The target was 4a-hydroxytetrahydrobiopterin dehydratase, an enzyme that helps recycle the cofactor tetrahydrobiopterin. The site lay along a strand near the start of the modelled chain, with a neighbouring loop and helix close by.

Target sequence: MMQLEKVFSFNNFEEALAFTNKVGRISEAAGHHPAVLTEWGRVSITWWSHKIRGLHHNDFIMAAKTDAIQTL

The starting binder was a 122-residue nanobody: EVQLQASGGGLVQAGGSLRLSCAASGSIFRINSMAWYRQSPGKERELVAKSNGRSTYYADSVKGRFTISNDAAKNTVDLQMNSLKPEDTAVYYCNARLLIDPNDPGLFLRVWGQGTQVTVSS

Folding the sequences together gives this model.
């Protein structure tokens, strides 16, 4: 089974948590939800499509949307 | 596509040795890290050894007996298992964290291999 992971770095936990909330909003809007691990200065986001037990094009689209959050 | 193939399992007597191999194939730029896990019946899957090329981790139960090593030319990560004990009996799984695009260093694939059975008889 394959999963797609995107890792983002921040200066502290508060910034990491704020980013996590933005990821949550994008995920709800798309109806596709990742696993998110928020740590001090770091957020790791893991995408996969449960129904196919692997990766779908939508998982890559969602990963790209999380990149767009950081550039805002 | 990207696959991990674990091999090298088998039946061995206590005190013996086995070498497991995990081979990655497909479109990958670099192995970021590789790990070996094991699972015995009725137990949770446990991390046995992990390497990211700079440092290694070993579970306390295998320290001094198991060695993880990398062969970049073959795109493999091996687990040398010496002084095997019956309690090492398990299905062994490799897991890899792969960098697939050098222009996106925060993007990884996480891939599990199929398990390979290791059975250590007394």
């Amino acid at each position: 089974m394959m999963q797609l992971e995107k890792v983002f770095s921040f200066n502290n936990f508060e910034e990491a948590l704020a980013f996590t909330n933005k990821v949550g909003r994008i995920s709800e809007a798309a109806g596709h939800h990742p696993a998110v691990l928020t740590e001090w200065g770091r957020v790791s986001i893991t995408w996969w499509s449960h129904k196919i037990r692997g990766l779908h094009h939508n998982d890559f689209i969602m990963a790209a949307k999380t990149d767009a959050i950081q550039t805002l | 596509e990207v696959q991990l193939q674990a091999s090298g399992g088998g039946l061995v007597q206590a005190g013996g040795s086995l070498r497991l191999s995990c081979a990655a194939s497909g479109s990958i730029f670099r192995i970021n890290s590789m790990a070996w896990y094991r699972q015995s019946p009725g137990k949770e899957r446990e991390l046995v050894a992990k390497s990211n090329g700079r440092s290694t981790y070993y579970a306390d139960s295998v320290k001094g007996r198991f060695t993880i090593s990398n062969d970049a030319a073959k795109n493999t990560v091996d687990l040398q298992m010496n002084s095997l004990k019956p309690e090492d009996t398990a299905v062994y799984y490799c897991n890899a964290r792969l960098l697939i695009d050098p222009n996106d260093p925060g993007l990884f694939l996480r891939v599990w291999g199929q398990g390979t059975q290791v059975t250590v008889s007394s």

Residues are numbered sequentially along each chain, not by an antibody scheme. All structures and binding effects described here came from computation, not experiment.

The binder's CDR3 loop ran alongside the target strand like an added strand of a sheet. Binder Gly106, Phe108, Arg110 and framework Trp112 made backbone hydrogen bonds with target Val7, Glu5, Gln3 and Met1, respectively. Each variant was built on the best design so far, called the baseline, and compared with it.

The first substitution, L107Y, replaced a binder leucine that rested against target Leu4 and Lys6. Introducing it was predicted to lower binding, and the baseline was kept. The variant could not be placed reliably on the target. A rigid ring with a polar tip may have fitted poorly between Leu4 and the hydrocarbon stem of Lys6.

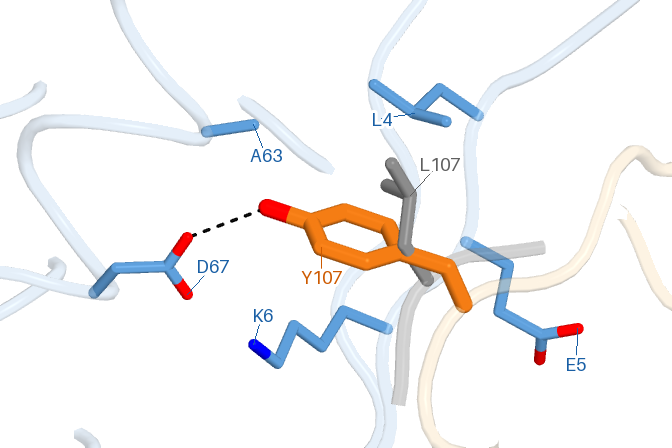
L107Y is shown near target Leu4, Glu5 and Lys6, with the old side chain in gray, the new one in orange and target residues in blue. The close-ups each come from a single predicted structure, whose polar contacts are dashed; some don't hold up in repeat predictions, and the text doesn't count them.

L107Q/L109Q changed the same leucine along with binder Leu109, which touched target Met2. The computed call was worse, and no dependable binding geometry emerged. Glutamine is close to leucine in size but polar, so the pair probably gave up hydrophobic contact, though the loss could not be assigned to either position.

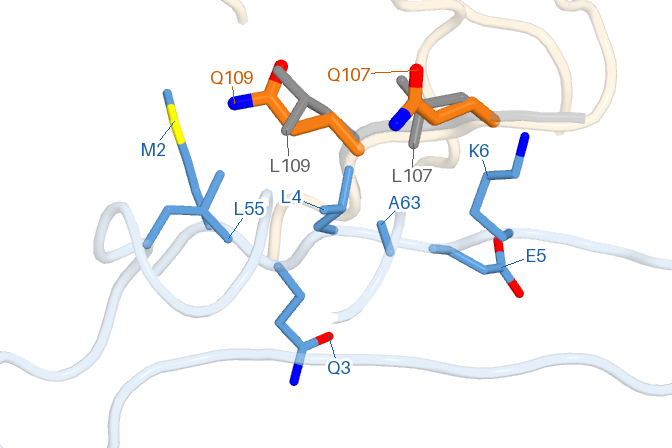
L107Q/L109Q is shown with target residues including Met2, Leu4, Lys6 and Leu55.

R97Y/L107F paired a ring at position 107 with replacement of binder Arg97, which formed a salt bridge with target Glu5 but also sat near the like charge of target Arg42. The variant's predicted affinity came out behind the baseline, and its placement was uncertain. Losing the salt bridge, crowding position 107, or both could have been responsible.

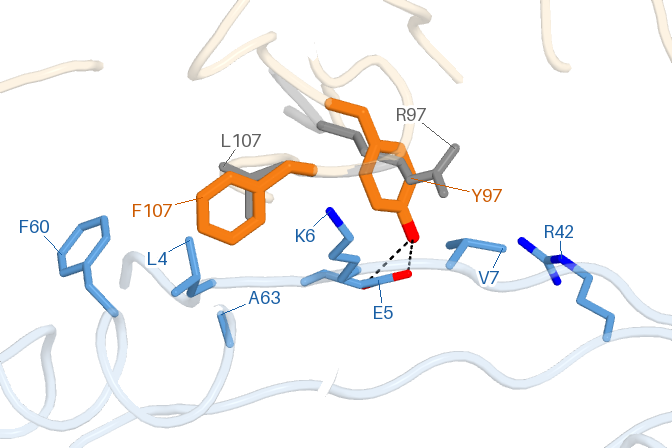
R97Y/L107F is shown with target residues including Leu4, Glu5, Lys6 and Arg42.

I31V/D101S altered binder Ile31 in CDR1 and Asp101 in CDR3, neither of which touched the target consistently. Introducing the pair was predicted to leave binding about the same, so it was not adopted. The new residues also stayed off the interface, which probably explained the neutral result. Binder Arg97 no longer lay close to target Arg42, without evident benefit.

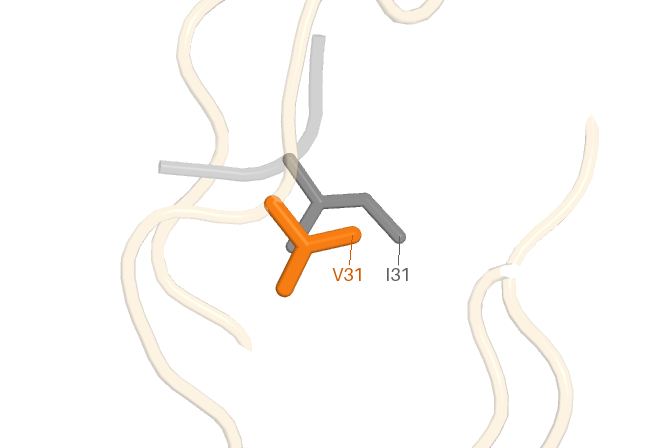
I31V is shown, with no target residue near enough to draw.

D104M replaced a binder aspartate with mixed surroundings: a salt bridge to target Lys6 and a like charge nearby in target Asp67. The computed call was worse, with no trustworthy model of the complex. Methionine would remove the repulsion, but it offers little to a lysine's charged tip, which suggested that this spot preferred a polar side chain.

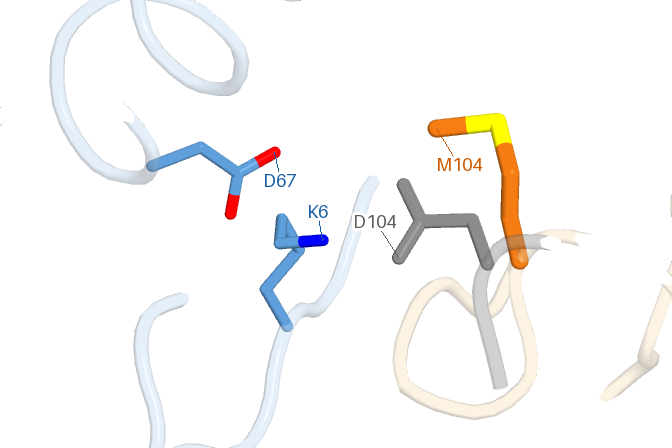
D104M is shown beside target Lys6 and Asp67.

R110K/V111L changed binder Arg110, which lay against target Glu5 and formed a salt bridge with it, and Val111, which touched target Met2. Predicted affinity came out ahead, and this variant became the baseline. Lys110 kept the backbone bond to target Gln3 and the contact with Glu5, but not the salt bridge. Leu111 still touched Met2, while binder Trp112 lost its bond to target Met1. The larger leucine may have covered Met2 better, but the contacts did not clearly account for the gain.

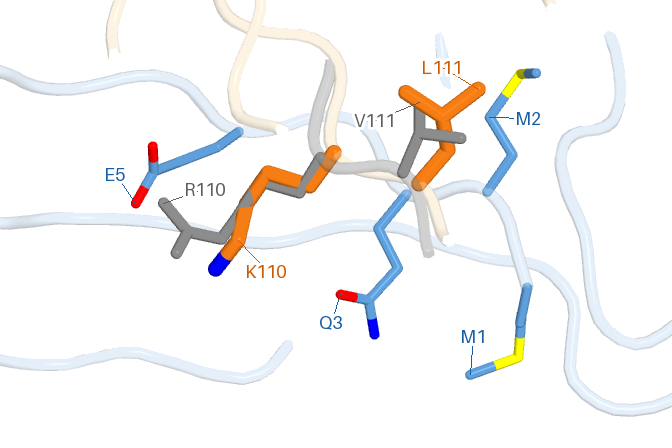
R110K/V111L is shown with target Met1, Met2, Gln3 and Glu5.

G106N/L109V changed binder Gly106, which met target Val7 through its backbone alone, and Leu109, which rested on target Met2. Introducing both was predicted to raise binding, and they were carried forward. Asn106 kept the backbone pairing and added a side-chain hydrogen bond to the backbone of Val7. Val109 touched target Leu55 as well as Met2, and binder Lys110 gained a salt bridge with target Glu5. The added bonds and valine's liking for strands could each have helped.

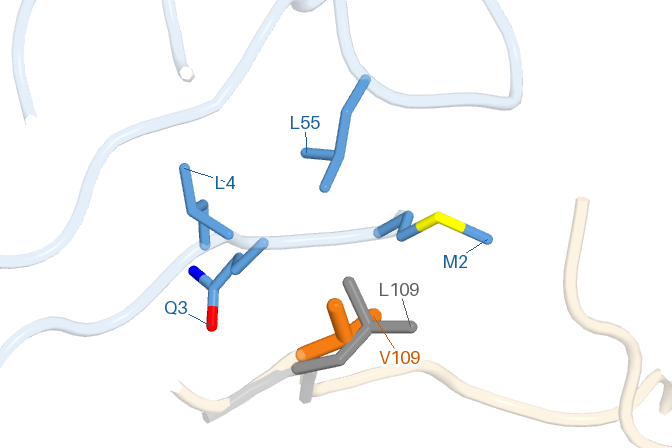
L109V is shown with target Met2, Gln3, Leu4 and Leu55.

F108W/L111F enlarged two hydrophobic binder residues. Phe108 lay against target Val7 while its backbone bonded to target Glu5, and Leu111 touched target Met2. The computed call was much worse, and the variant found no convincing position on the target. One or both rings may have been too bulky to let the strands pair.

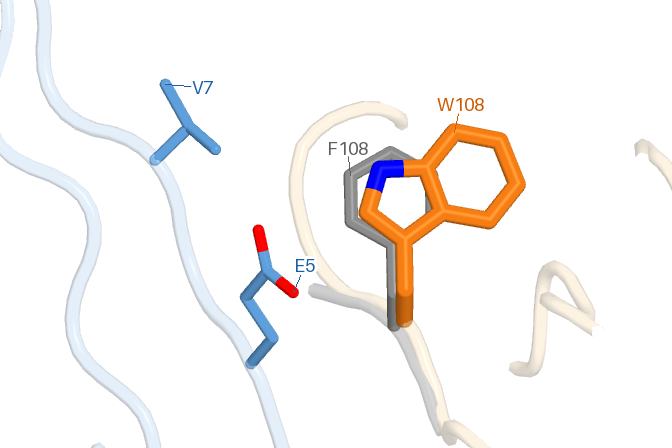
F108W is shown beside target Glu5 and Val7.

N106R/V109L replaced the binder asparagine bonded to target Val7 and the valine touching target Met2 and Leu55. Predicted affinity came out about even, and the baseline stayed. Arg106 kept the backbone pairing but traded the side-chain hydrogen bond for contact with target Lys6 and Val7, while Leu109 reached only Met2. The gains and losses may have cancelled.

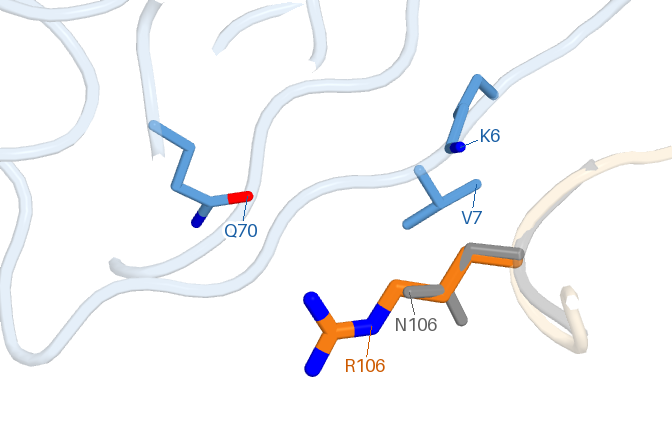
N106R is shown with target Lys6, Val7 and Gln70.

L107K/K110L exchanged the residue types at binder Leu107, against target Leu4 and Lys6, and binder Lys110, salt-bridged to target Glu5. Introducing the exchange was predicted to lower binding sharply, and the complex could not be modelled with confidence. Both positions were plausibly mismatched, since one put a positive charge beside Leu4 and Lys6 and the other withdrew one from Glu5.

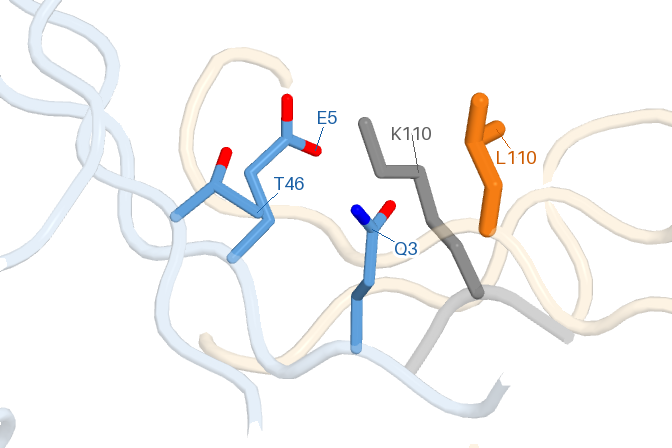
K110L is shown with target Gln3, Glu5 and Thr46, with the variant laid onto the earlier design's pose.

F108K replaced the binder ring that covered target Val7, next to the backbone bond with target Glu5. The computed call was worse. The backbone bond survived, but the Val7 contact disappeared and Lys108 formed no salt bridge with Glu5. Binder Arg97 settled against Glu5 and away from target Arg42, which did not make up the difference. Hydrophobic cover for Val7 seemed to matter more here than another positive charge.

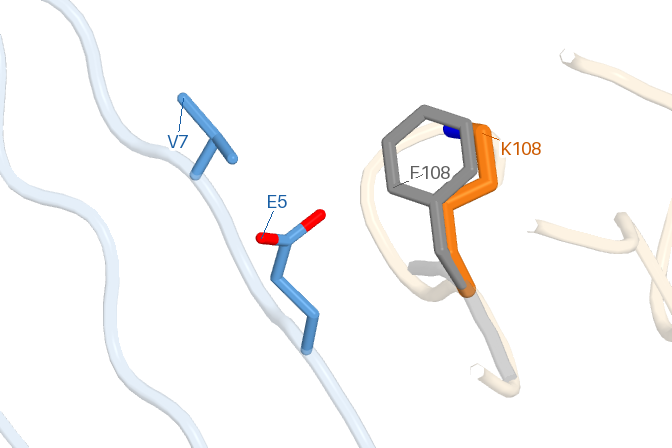
F108K is shown beside target Glu5 and Val7.

K110M changed the binder lysine that bonded to the backbone of target Gln3 and both touched and formed a salt bridge with target Glu5. Predicted affinity came out far behind the baseline. Met110 kept the backbone bond and lay against both residues, and binder Trp112 gained hydrogen bonds to target Met1 and Gln3, but the salt bridge was gone. Lysine had been acceptable earlier without that bridge, so the likelier need was a positive charge near Glu5, which the extra contacts could not replace.

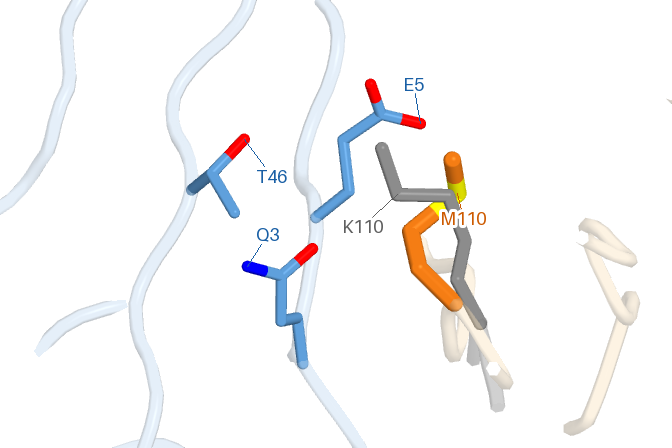
K110M is shown with target Gln3, Glu5 and Thr46.

D104G/N106R removed the binder's salt bridge to target Lys6 and its side-chain hydrogen bond to target Val7. Introducing the pair was predicted to lower binding. Gly104 made no lasting contact, and Arg106 held only the backbone bond. Binder Pro105 now touched target Lys6 and Phe8, and binder Phe108 touched target Glu5, but binder Val109 lost target Leu55. Arg106 had been tolerated in another pairing, so suspicion fell on the flexible glycine, although this variant did not isolate it.

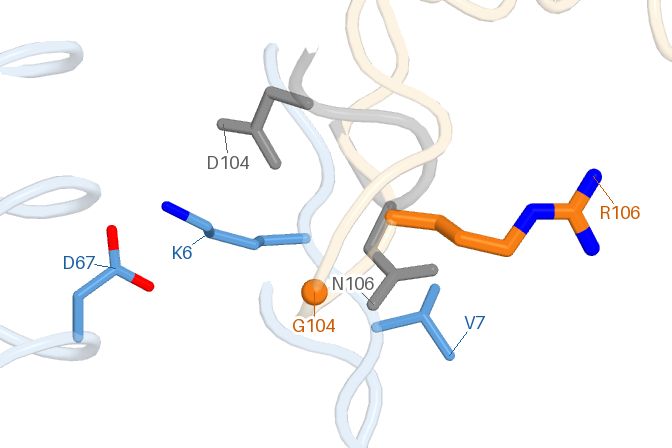
D104G/N106R is shown with target Lys6, Val7 and Asp67.

D104Q again replaced the binder aspartate that was drawn to target Lys6 and lay near target Asp67. The computed call was better, and the variant became the baseline. Gln104 only grazed those two residues, while binder Asn106 gained contact with Lys6. A neutral amide probably eased the repulsion from Asp67 while remaining, unlike methionine or glycine, a possible polar partner for Lys6.

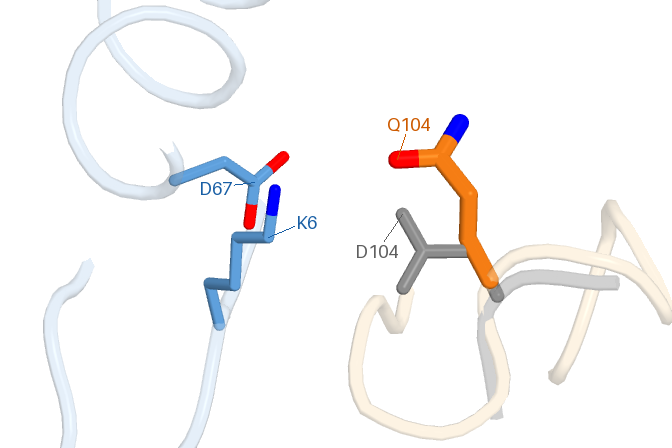
D104Q is shown beside target Lys6 and Asp67.

I31V, this time alone, shortened a CDR1 residue that made no regular contact with the target. Predicted affinity came out about even, and the substitution was left out. Val31 did not reach the target either, so one carbon fewer probably had little to affect.

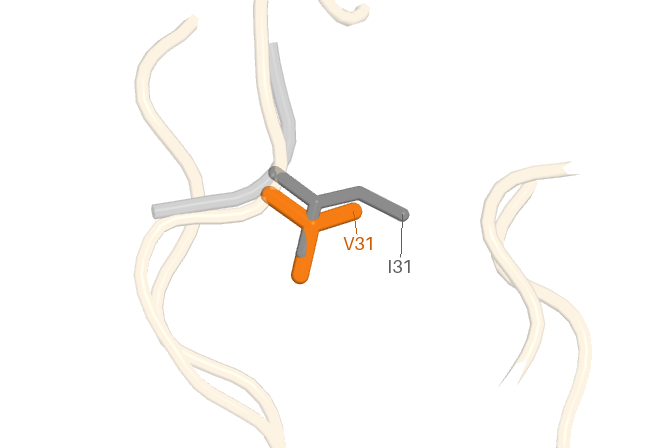
I31V is shown without any target residue in drawing range.

R97N/L107I changed the binder arginine paired with target Glu5 and the leucine against target Leu4 and Lys6. Introducing both was predicted to lower binding greatly, and no reliable complex resulted. Asparagine is too short and lacks the charge to replace the salt bridge, and isoleucine branches closer to the backbone than leucine. Either difference could have mattered.

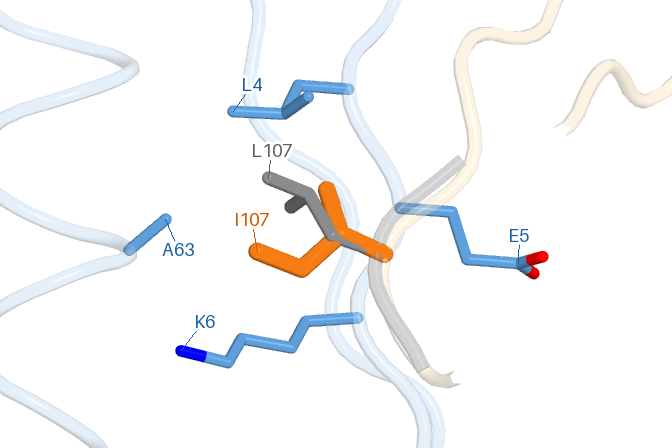
R97N/L107I is represented by L107I, shown with target Leu4, Glu5, Lys6 and Ala63.

L107Y was then tested on the updated baseline, where binder Leu107 still sat against target Leu4 and Lys6. The computed call was much worse, and placement was again uncertain. The same direction in two backgrounds suggested that tyrosine suited this space poorly even after its neighbours had changed.

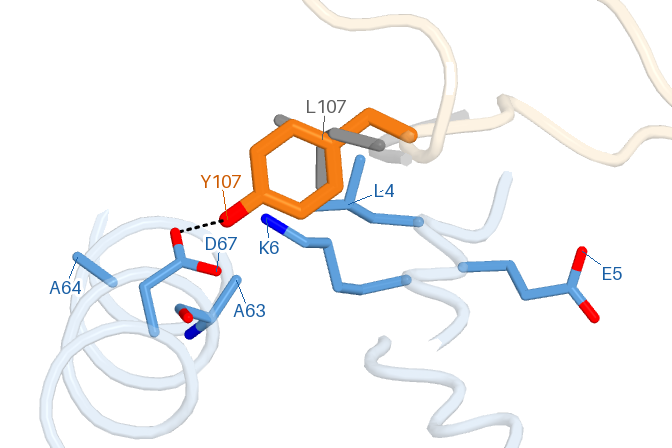
L107Y is shown with target residues including Leu4, Lys6, Ala63 and Asp67.

L99I/P105L changed two CDR3 residues that had no persistent target contact in the baseline. Predicted affinity came out ahead, and both substitutions were kept. Neither new residue engaged the target, but binder Gln104 gained a hydrogen bond to target Lys6 and binder Phe108 gained contact with target Glu5, while binder Lys110 lost its salt bridge. The benefit was probably indirect, through a change in loop shape, and could not be credited to either substitution alone.

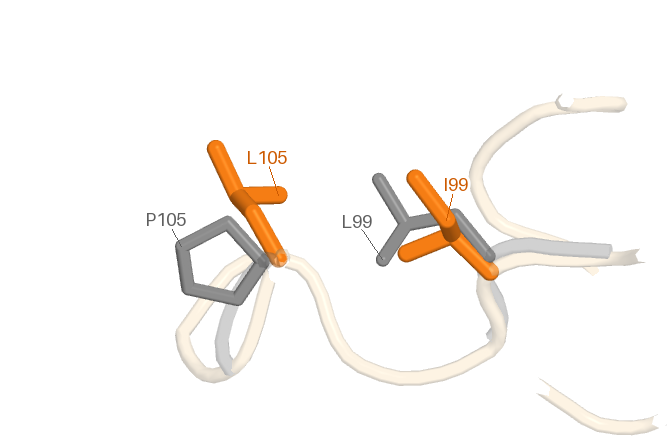
L99I/P105L is shown, with no target residue close enough to include.

That variant was the best design overall, carrying L99I/D104Q/P105L/G106N/L109V/R110K/V111L. Its predicted binding was far better than that of the starting nanobody, though the modelled interface was only moderately confident.

Final sequence: EVQLQASGGGLVQAGGSLRLSCAASGSIFRINSMAWYRQSPGKERELVAKSNGRSTYYADSVKGRFTISNDAAKNTVDLQMNSLKPEDTAVYYCNARLIIDPNQLNLFVKLWGQGTQVTVSS

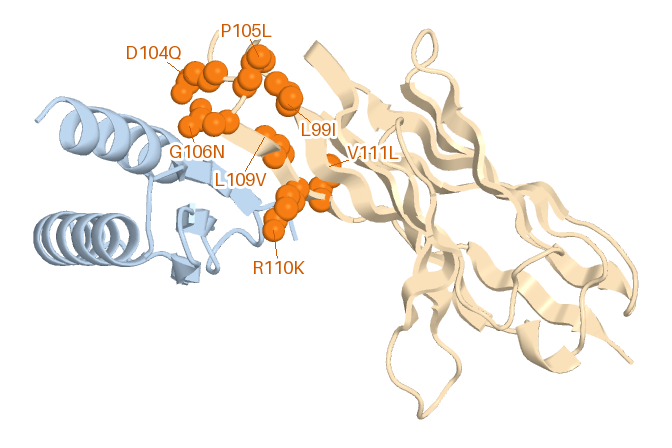
The whole final complex is shown with the target in pale blue, the binder in pale orange and the side chains that differ from the start as orange spheres.

For this target, the predictions favored a CDR3 that paired its backbone at positions 106, 108 and 110 with target Val7, Glu5 and Gln3. Hydrophobic side chains of the right size supported that pairing: binder Leu107 against target Leu4 and Lys6, Phe108 over target Val7, and Val109 and Leu111 around target Met2, joined there by the binder's framework Val2. They also favored positive charge near target Glu5, from binder Lys110 and probably Arg97, although Arg97 was never changed alone. Near target Lys6 and Val7, the preferred side chains were neutral amides, Gln104 and Asn106.

The predictions argued against tyrosine at binder position 107, where every variant lacking leucine fared worse, and against lysine at 108, methionine at 104, an uncharged hydrophobic residue at 110, and enlarging 108 and 111 together. Trimming Ile31 offered nothing, whereas CDR3 positions just off the interface appeared worth varying.